# Tuning an antibody Fv against an HMA domain-containing protein

The target sequence, from an HMA domain-containing protein: MANITLTVKGMSCMGCVKSVKGVLEAIKGVSKVDVDLASGKTIIEYDAPIDVSVFEKAIDEAGFEVEQ

The starting Fv: VH: QVQLVESGGGVVRPGRSLRLSCAASGFTFSKSSMNWVRQAPGKGLEWVAYISYYDGETYYRDSVKGRFTISRDDSKNTLYLQMNSLRTEDTAVYYCARRGQAGDPVLPAPGAMDVWGLGTTVTVSS VL: DIVMTQSPLSLSVTPGEPASISCRSSQSPPSKDLGRYLDWYLQKPGHSPQLLIYLLDIRFSGVPDRFSGSGSGTEYTLKISRVEAEDVGVYYCMQNWNFPRTFGQGTKLEIK

Co-folded model of the target and the binder:
Amino acid sequence: MANITLTVKGMSCMGCVKSVKGVLEAIKGVSKVDVDLASGKTIIEYDAPIDVSVFEKAIDEAGFEVEQ
Amino acid sequence: QVQLVESGGGVVRPGRSLRLSCAASGFTFSKSSMNWVRQAPGKGLEWVAYISYYDGETYYRDSVKGRFTISRDDSKNTLYLQMNSLRTEDTAVYYCARRGQAGDPVLPAPGAMDVWGLGTTVTVSS
Amino acid sequence: DIVMTQSPLSLSVTPGEPASISCRSSQSPPSKDLGRYLDWYLQKPGHSPQLLIYLLDIRFSGVPDRFSGSGSGTEYTLKISRVEAEDVGVYYCMQNWNFPRTFGQGTKLEIK
Repeated sequence: MANITLTVKGMSCMGCVKSVKGVLEAIKGVSKVDVDLASGKTIIEYDAPIDVSVFEKAIDEAGFEVEQ
Repeated sequence: QVQLVESGGGVVRPGRSLRLSCAASGFTFSKSSMNWVRQAPGKGLEWVAYISYYDGETYYRDSVKGRFTISRDDSKNTLYLQMNSLRTEDTAVYYCARRGQAGDPVLPAPGAMDVWGLGTTVTVSS
Repeated sequence: DIVMTQSPLSLSVTPGEPASISCRSSQSPPSKDLGRYLDWYLQKPGHSPQLLIYLLDIRFSGVPDRFSGSGSGTEYTLKISRVEAEDVGVYYCMQNWNFPRTFGQGTKLEIK
């Protein structure tokens, strides 16, 4: 079980939070996604070897940006 | 000021090729994923192709796979659609459309087609 | 492919009256949250399409608050609380959770 924290820019409402959560949870091996609207803090728990670029691509494809 | 302008449409016979261009201005094209959408005369909208700015991955509707190629030249702020082996059912107005991004300072619309061109007409007839 | 079916295909509305357009998907999205990737577009006569609603229920910049989107499962709705003359055109839903992206057939709105 691994986890990573990313900061996601551009989420303006709970609908945006749900969208980011949805695209990340669709990734095979992801078990839990916790998204904080105010800070953009996104905690991803996963149990497979997944490169961070997979999460970054999913967030970008959802229309949001990863800070840094 | 954000603008997309298509060109390269025309009248061709079946089996021929055309290349459509879409000139972009007023936004950072190199950080924008792009779509082509078409509309046959008197008909509804039909999504055709998509290209990701992130990794260049492309997606197509089944009816154009193997015949159409979406591509981009970021140095020219231009999106392309190479259309080979054209068929009469490809007759349509072709639009390019930008995928919206959350970080856009003026038009945030993550994921959606937020900016559309004026369209260019392709007619495939014998 | 996911088929999006709109109803009605045409409607004629008296100015100031409400309108409702429905859109049904042939398949459920893989999750409730992915089902948020449902957009609405308007094509006014003689113009390119324009975005109205994205991520199910979020109004695009400049879209009046008399437009609202909703839905879940396979059923989605665009509502106009008070139709105005500038609302004439063809309305399309589009599912944006799966490739290929697919539009509904369109709903033509007219003023009577």

Antibody residues are marked HC (heavy chain) or LC (light chain) and numbered sequentially along each chain. Residues without a chain label belong to the target. All structures and binding effects here are computational predictions, not experimental measurements.

The site spans two target helices and nearby loops. CDR-H2 and HC R99 of CDR-H3 meet the charged helix bearing K57, D60 and E61. Other CDR-H3 residues cover the loop residues G10, G63 and F64, while CDR-L1 lies along the helix bearing G15, K18, S19, G22 and V23. Each step is made on, and compared with, the best design so far, called the working design.

## CDR-H2 and CDR-H3 at K57 and F64

Step 1 is HC D55→Q, and predicted affinity decreases sharply. In CDR-H2, the aspartate lies against K57 and forms a salt bridge with it. Glutamine is longer and neutral, so losing the charge pair is a plausible cause. The model cannot place this variant reliably, however, which leaves its contacts unknown. The aspartate stays.

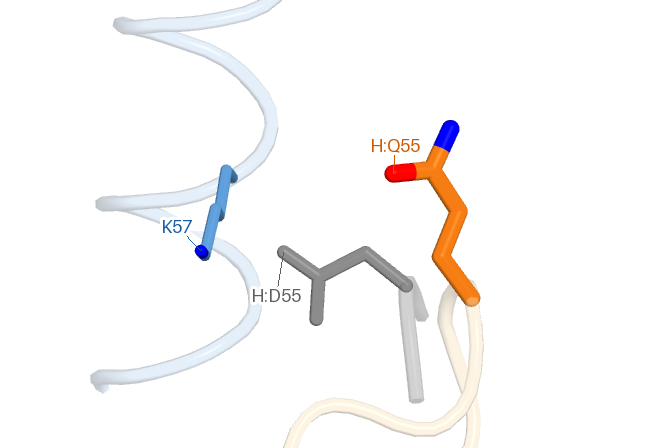
HC D55→Q is overlaid on the earlier design's pose beside target K57, with the old side chain gray, the new one orange and the target blue. Here and below, any dashes link polar atoms that lie close in one sampled model; the text follows the consensus of the predictions, so the two can differ.

In step 2, HC P110→Y makes the Fv far less likely to bind, by the model. This CDR-H3 proline rests on G63 and F64. Proline is compact and restricts its own backbone, so tyrosine may crowd the surface or loosen the loop. No trustworthy pose is available to settle the matter, and the substitution is dropped.

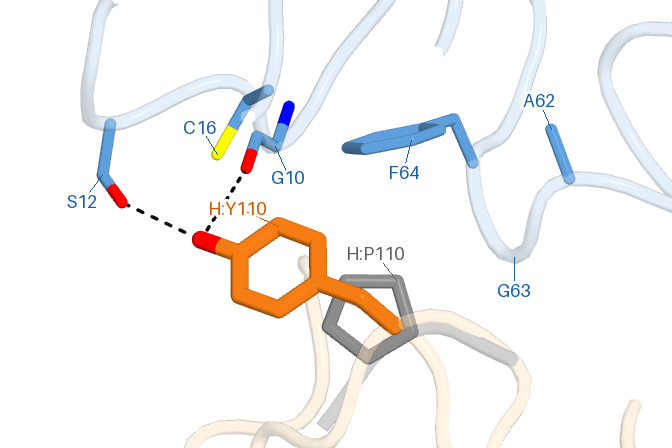
HC P110→Y is shown with target G10, C16, G63 and F64.

## CDR-H2 and the light chain along the helices

Step 3 combines HC Y53→R + LC L34→A, and predicted affinity is higher. The CDR-H2 tyrosine packs against D60 and hydrogen-bonds to it. Arginine keeps the packing and forms salt bridges with D60 and E65. Nearby, HC Y50 and HC S52 gain hydrogen bonds to E61, and HC E57 no longer sits close to that like charge.

In CDR-L1, alanine only grazes G22, where leucine covers G22 and V23. A better match to the acidic patch could explain the gain, but neither substitution is tested alone, so neither can take the credit. Both enter the working design.

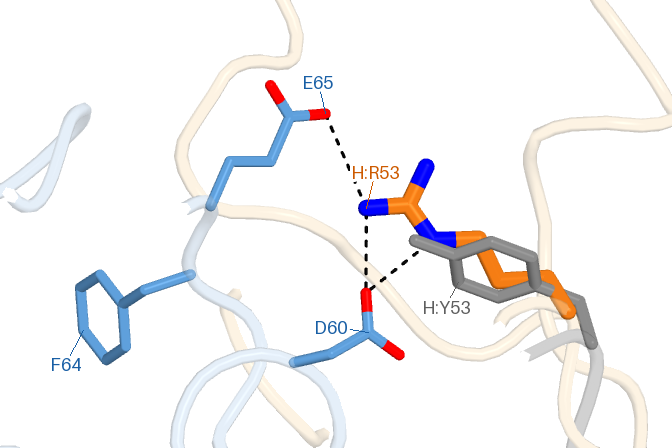
HC Y53→R is shown with target D60, F64 and E65.

With LC N96→R in step 4, predicted affinity increases greatly. The CDR-L3 asparagine has no lasting contact with the target, while the longer arginine just reaches A62. Elsewhere, LC S31 settles against A26 and LC L55 against F64. A positive side chain may suit this acidic end of the helix, or help the light chain seat differently, but so light a touch does not explain the size of the gain. The arginine is carried forward.

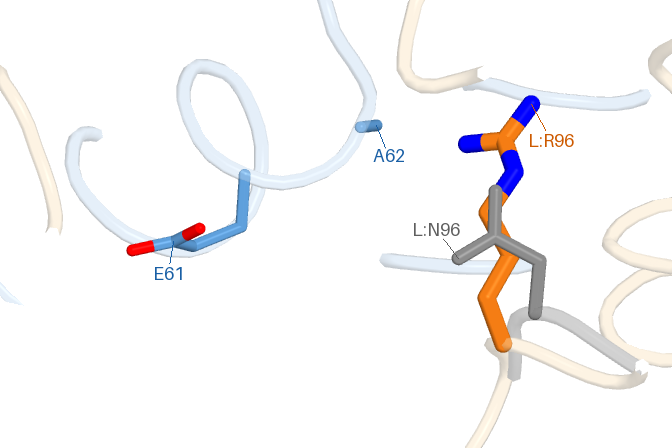
LC N96→R appears beside target E61 and A62.

## The nonpolar surface around A62 and F64

Step 5, HC P110→F, gives a much lower predicted affinity. Phenylalanine keeps proline's contact with F64 but exchanges G63 for G10, while HC R99 gains packing and a backbone hydrogen bond at E61. Since phenylalanine lacks tyrosine's hydroxyl and also fares badly, the likelier problem is ring bulk or the loss of proline's rigidity. The working design keeps proline.

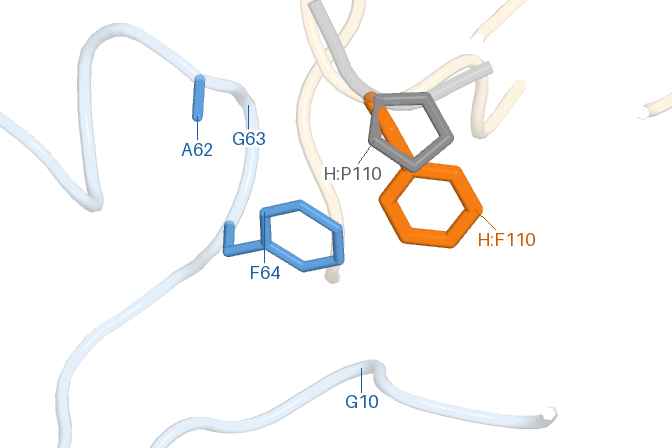
HC P110→F is drawn with target G10, A62, G63 and F64.

Step 6 introduces LC Y37→L, and the Fv is more likely to bind, by the model. The CDR-L1 tyrosine lies against S19, V23 and A62 and hydrogen-bonds to the S19 backbone. Leucine gives up that bond but touches the same three residues. Meanwhile, LC R101 gains a salt bridge to E61, and HC D55 is no longer close to that like charge. A smaller aliphatic side chain may fit this largely nonpolar spot better and let neighboring charges pair up. Leucine joins the working design.

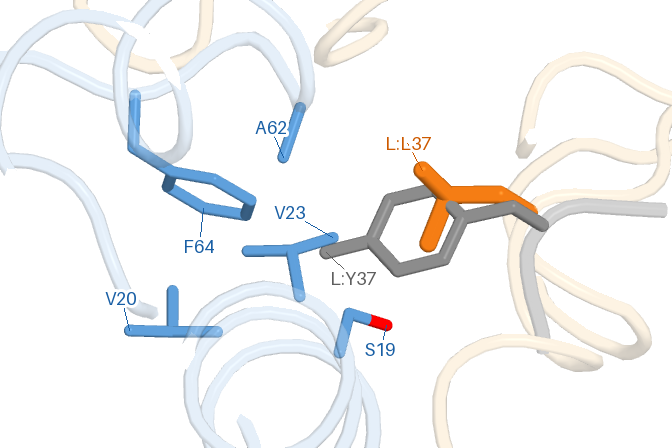
LC Y37→L is shown among target S19, V20, V23, A62 and F64.

## Side chains facing D60 and the G15–A26 helix

HC R53→K, in step 7, leaves predicted affinity about the same. In the working design the arginine now bridges only to D60, and lysine does likewise, although HC S52 loses its hydrogen bond to E61. Arginine's particular shape therefore seems unnecessary here. With no gain from the change, arginine stays.

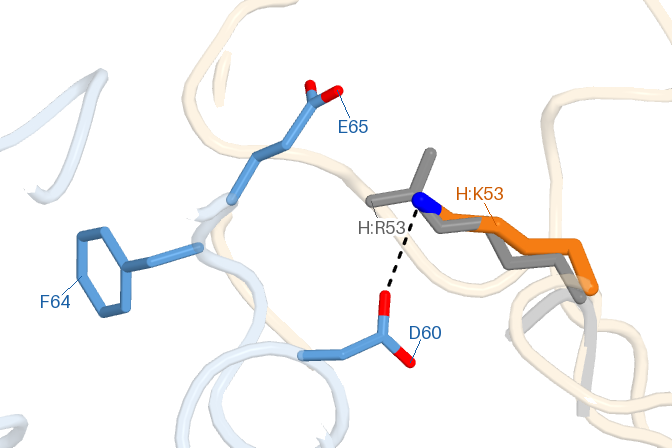
HC R53→K appears with target D60, F64 and E65.

Step 8 is LC R36→Y, and predicted affinity hardly moves. The CDR-L1 arginine lies along G15 and K18, with hydrogen bonds to S19 and the G15 backbone. Tyrosine covers all three residues without those bonds. Among other shifts, LC D33 gains a salt bridge to K18, while LC R101 loses its bridge to E61 and LC L55 loses its packing. These changes may roughly cancel, and the substitution is not kept.

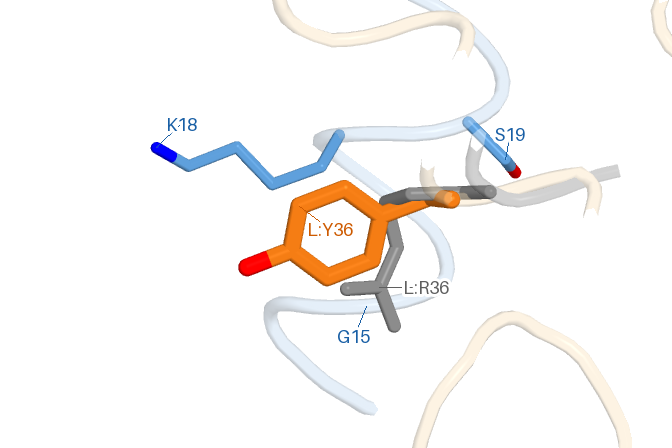
LC R36→Y is drawn beside target G15, K18 and S19.

After LC A34→Y in step 9, the Fv is about as likely to bind, by the model. Alanine only brushes G22, whereas tyrosine spreads over G22, V23 and A26. However, LC P30 loses its contact with A26, and LC R36 its hydrogen bond to S19. The position appears to accept small and large side chains alike, with added surface offset by neighbors' losses. Alanine remains.

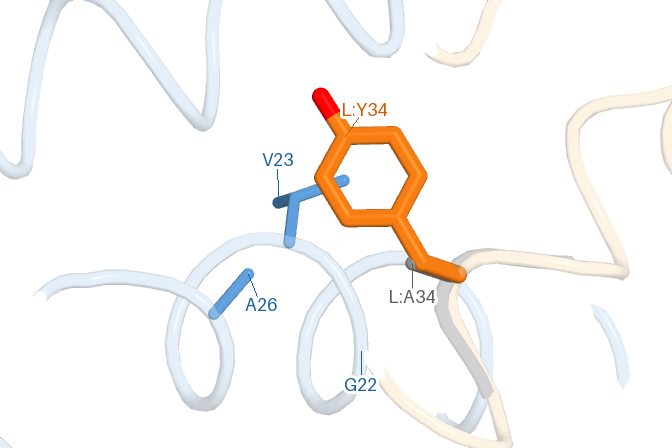
LC A34→Y is shown with target G22, V23 and A26.

## The charged helix and its adjoining loops

In step 10, LC R101→Y has no clear effect on predicted affinity. The CDR-L3 arginine's salt bridge to E61 gives way to a glancing tyrosine contact, and HC S52 also loses its bond to E61. These interactions may be worth little, perhaps because polar groups must shed water to pair up. The result also suggests that this bridge alone does not explain step 6. The working design is unchanged.

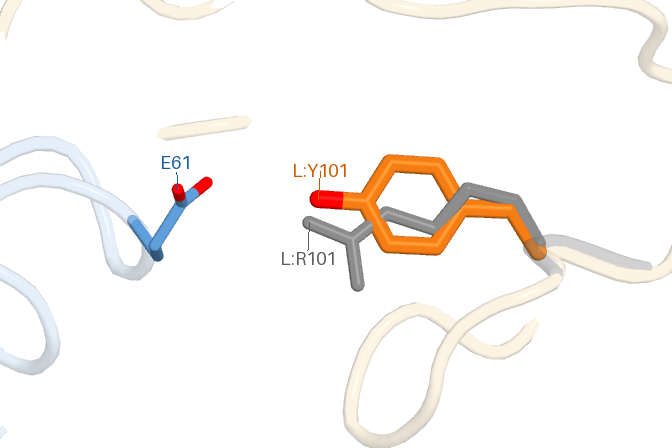
LC R101→Y appears next to target E61.

Step 11 pairs HC E57→W + HC A102→H, and predicted affinity is far lower. In CDR-H2, tryptophan lies against K57 but cannot replace glutamate's salt bridge to it. In CDR-H3, histidine retains alanine's packing on G10 and F64 and its backbone hydrogen bond to G63, and also reaches K9 and E65.

Contacts shift elsewhere too: HC G111 gains a backbone hydrogen bond to A62, HC R99 loses its salt bridge to E61, and LC S31 trades G22 and A26 for E25. Lost charge pairing at K57 would echo step 1, but crowding by histidine is also possible, and the two effects cannot be separated. Both substitutions are discarded.

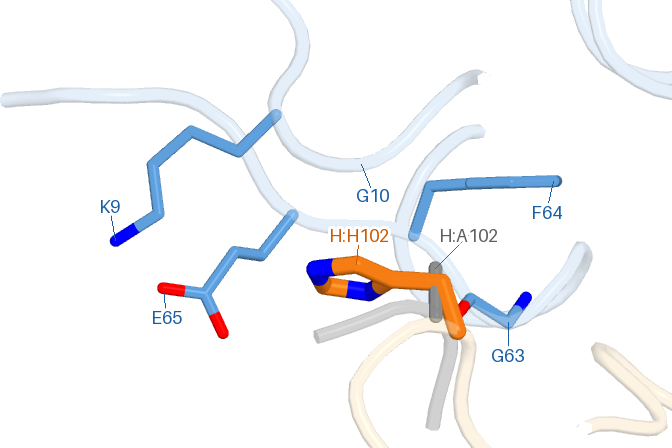
HC A102→H is shown with target K9, G10, G63, F64 and E65.

Step 12, HC R53→Q, yields a similar predicted affinity. A neutral hydrogen bond to D60 replaces the salt bridge, and HC S52 loses its bond to E61. Arginine, lysine and glutamine all perform alike, which suggests that a flexible hydrogen-bond donor is enough here. Positive charge at this position is thus a doubtful explanation for step 3. Arginine is retained.

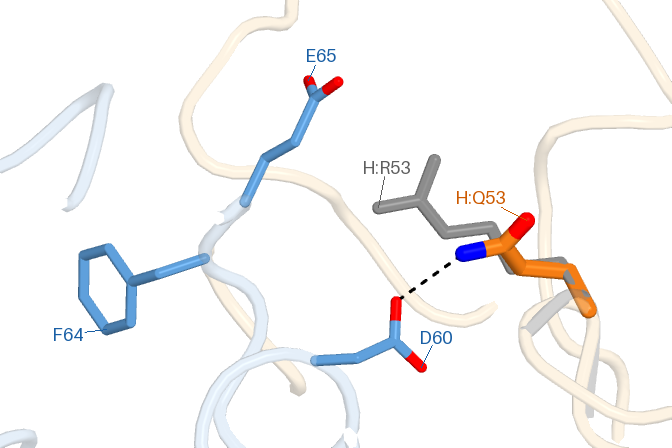
HC R53→Q is drawn with target D60, F64 and E65.

## CDR-H3 over the G10 and F64 loops

With HC Q101→I in step 13, predicted affinity is essentially unchanged. Glutamine hydrogen-bonds to the G63 backbone, while isoleucine, whose side chain cannot, only skims G63, F64 and E65. That bond appears dispensable, but removing it brings no advantage, so glutamine stays.

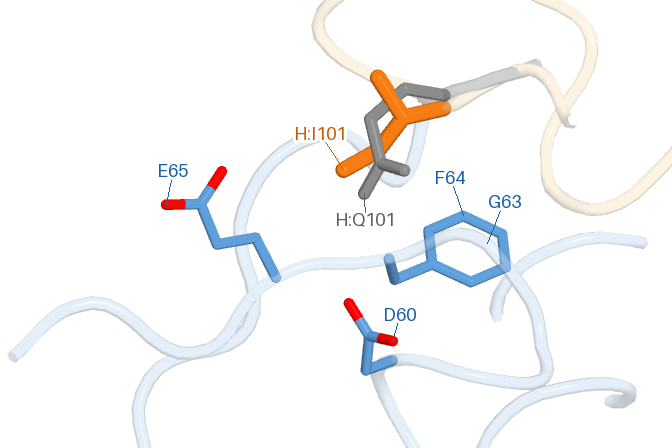
HC Q101→I appears with target D60, G63, F64 and E65.

Step 14 makes HC G103→L, and the model finds the Fv about equally likely to bind. Glycine has no stable contact, whereas leucine reaches K9, G10 and E65. A hydrophobic side chain probably earns little on a patch made of two charged residues and a glycine. The substitution is set aside.

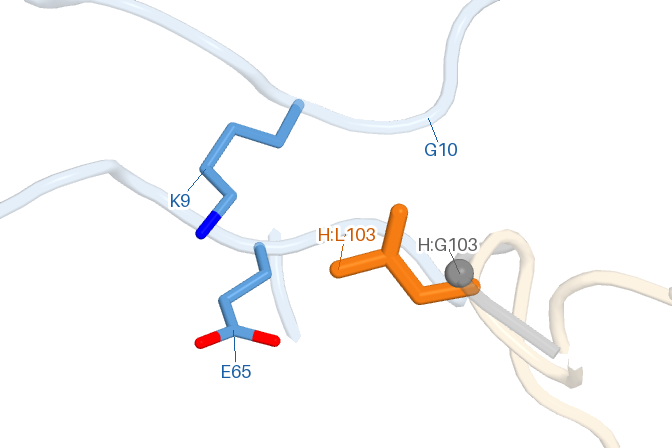
HC G103→L is shown beside target K9, G10 and E65.

In step 15, HC P110→W decreases predicted affinity steeply. Tryptophan touches C16 and F64 but gives up proline's contact with G63. HC S52 loses its bond to E61 and LC S31 leaves G22 and A26, while new contacts, including a hydrogen bond from HC Y59 to K57, evidently fail to compensate. As with tyrosine and phenylalanine, a large ring in place of proline may disturb how the loop sits. Proline is kept.

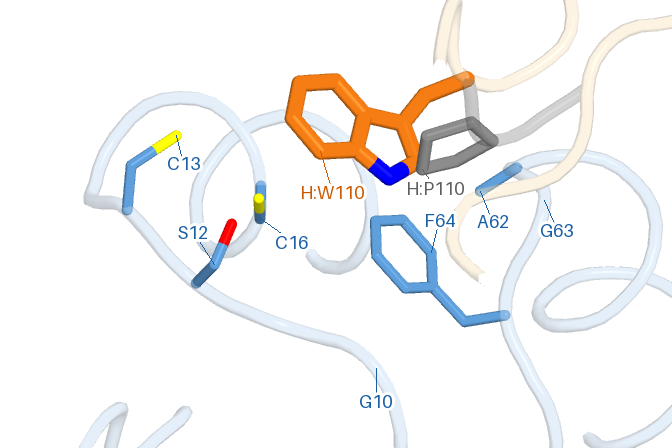
HC P110→W is drawn with target G10, C13, C16, G63 and F64.

## The whole interface

The best design carries HC Y53→R + LC L34→A + LC Y37→L + LC N96→R, from steps 3, 4 and 6. Its predicted affinity is far higher than that of the starting Fv, and its interface is modelled with confidence. In this structure, LC R96 hydrogen-bonds to the A62 backbone.

Its sequence is: VH: QVQLVESGGGVVRPGRSLRLSCAASGFTFSKSSMNWVRQAPGKGLEWVAYISRYDGETYYRDSVKGRFTISRDDSKNTLYLQMNSLRTEDTAVYYCARRGQAGDPVLPAPGAMDVWGLGTTVTVSS VL: DIVMTQSPLSLSVTPGEPASISCRSSQSPPSKDAGRLLDWYLQKPGHSPQLLIYLLDIRFSGVPDRFSGSGSGTEYTLKISRVEAEDVGVYYCMQRWNFPRTFGQGTKLEIK

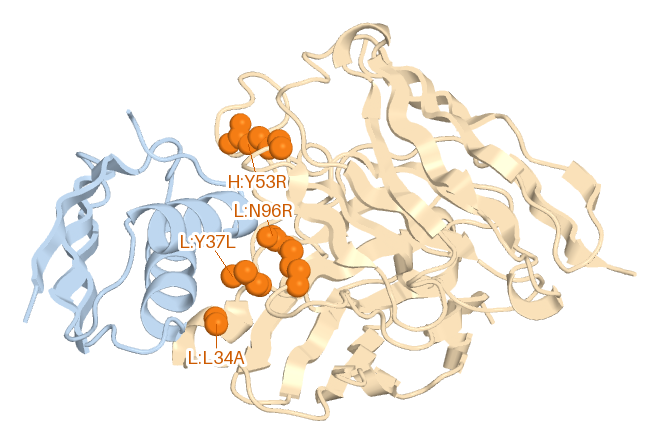
The final complex shows the target in pale blue and the Fv in pale orange, with side chains that differ from the start as orange spheres.

On the charged helix, the predictions favor complementary polar partners. Acidic HC D55 and HC E57 pair with K57, and both variants that remove one fare much worse, although HC E57 is never changed alone. HC position 53 can meet D60 with arginine, lysine or glutamine. HC Y50, HC Y54 and HC R99 also engage this helix, but no substitution tests their importance.

On the light chain, the predictions favor arginine at LC 96, beside A62, and leucine over tyrosine at LC 37, against S19, V23 and A62. Over G63 and F64, they favor compact, rigid proline at HC 110, with alanine the cautious choice at HC 102.

The changes to avoid are aromatic rings at HC 110 and removal of the acids facing K57. LC 34, LC 36, LC 101, HC 101 and HC 103 tolerate the substitutions tried, but even those that cover more of the target bring no clear rise in predicted affinity.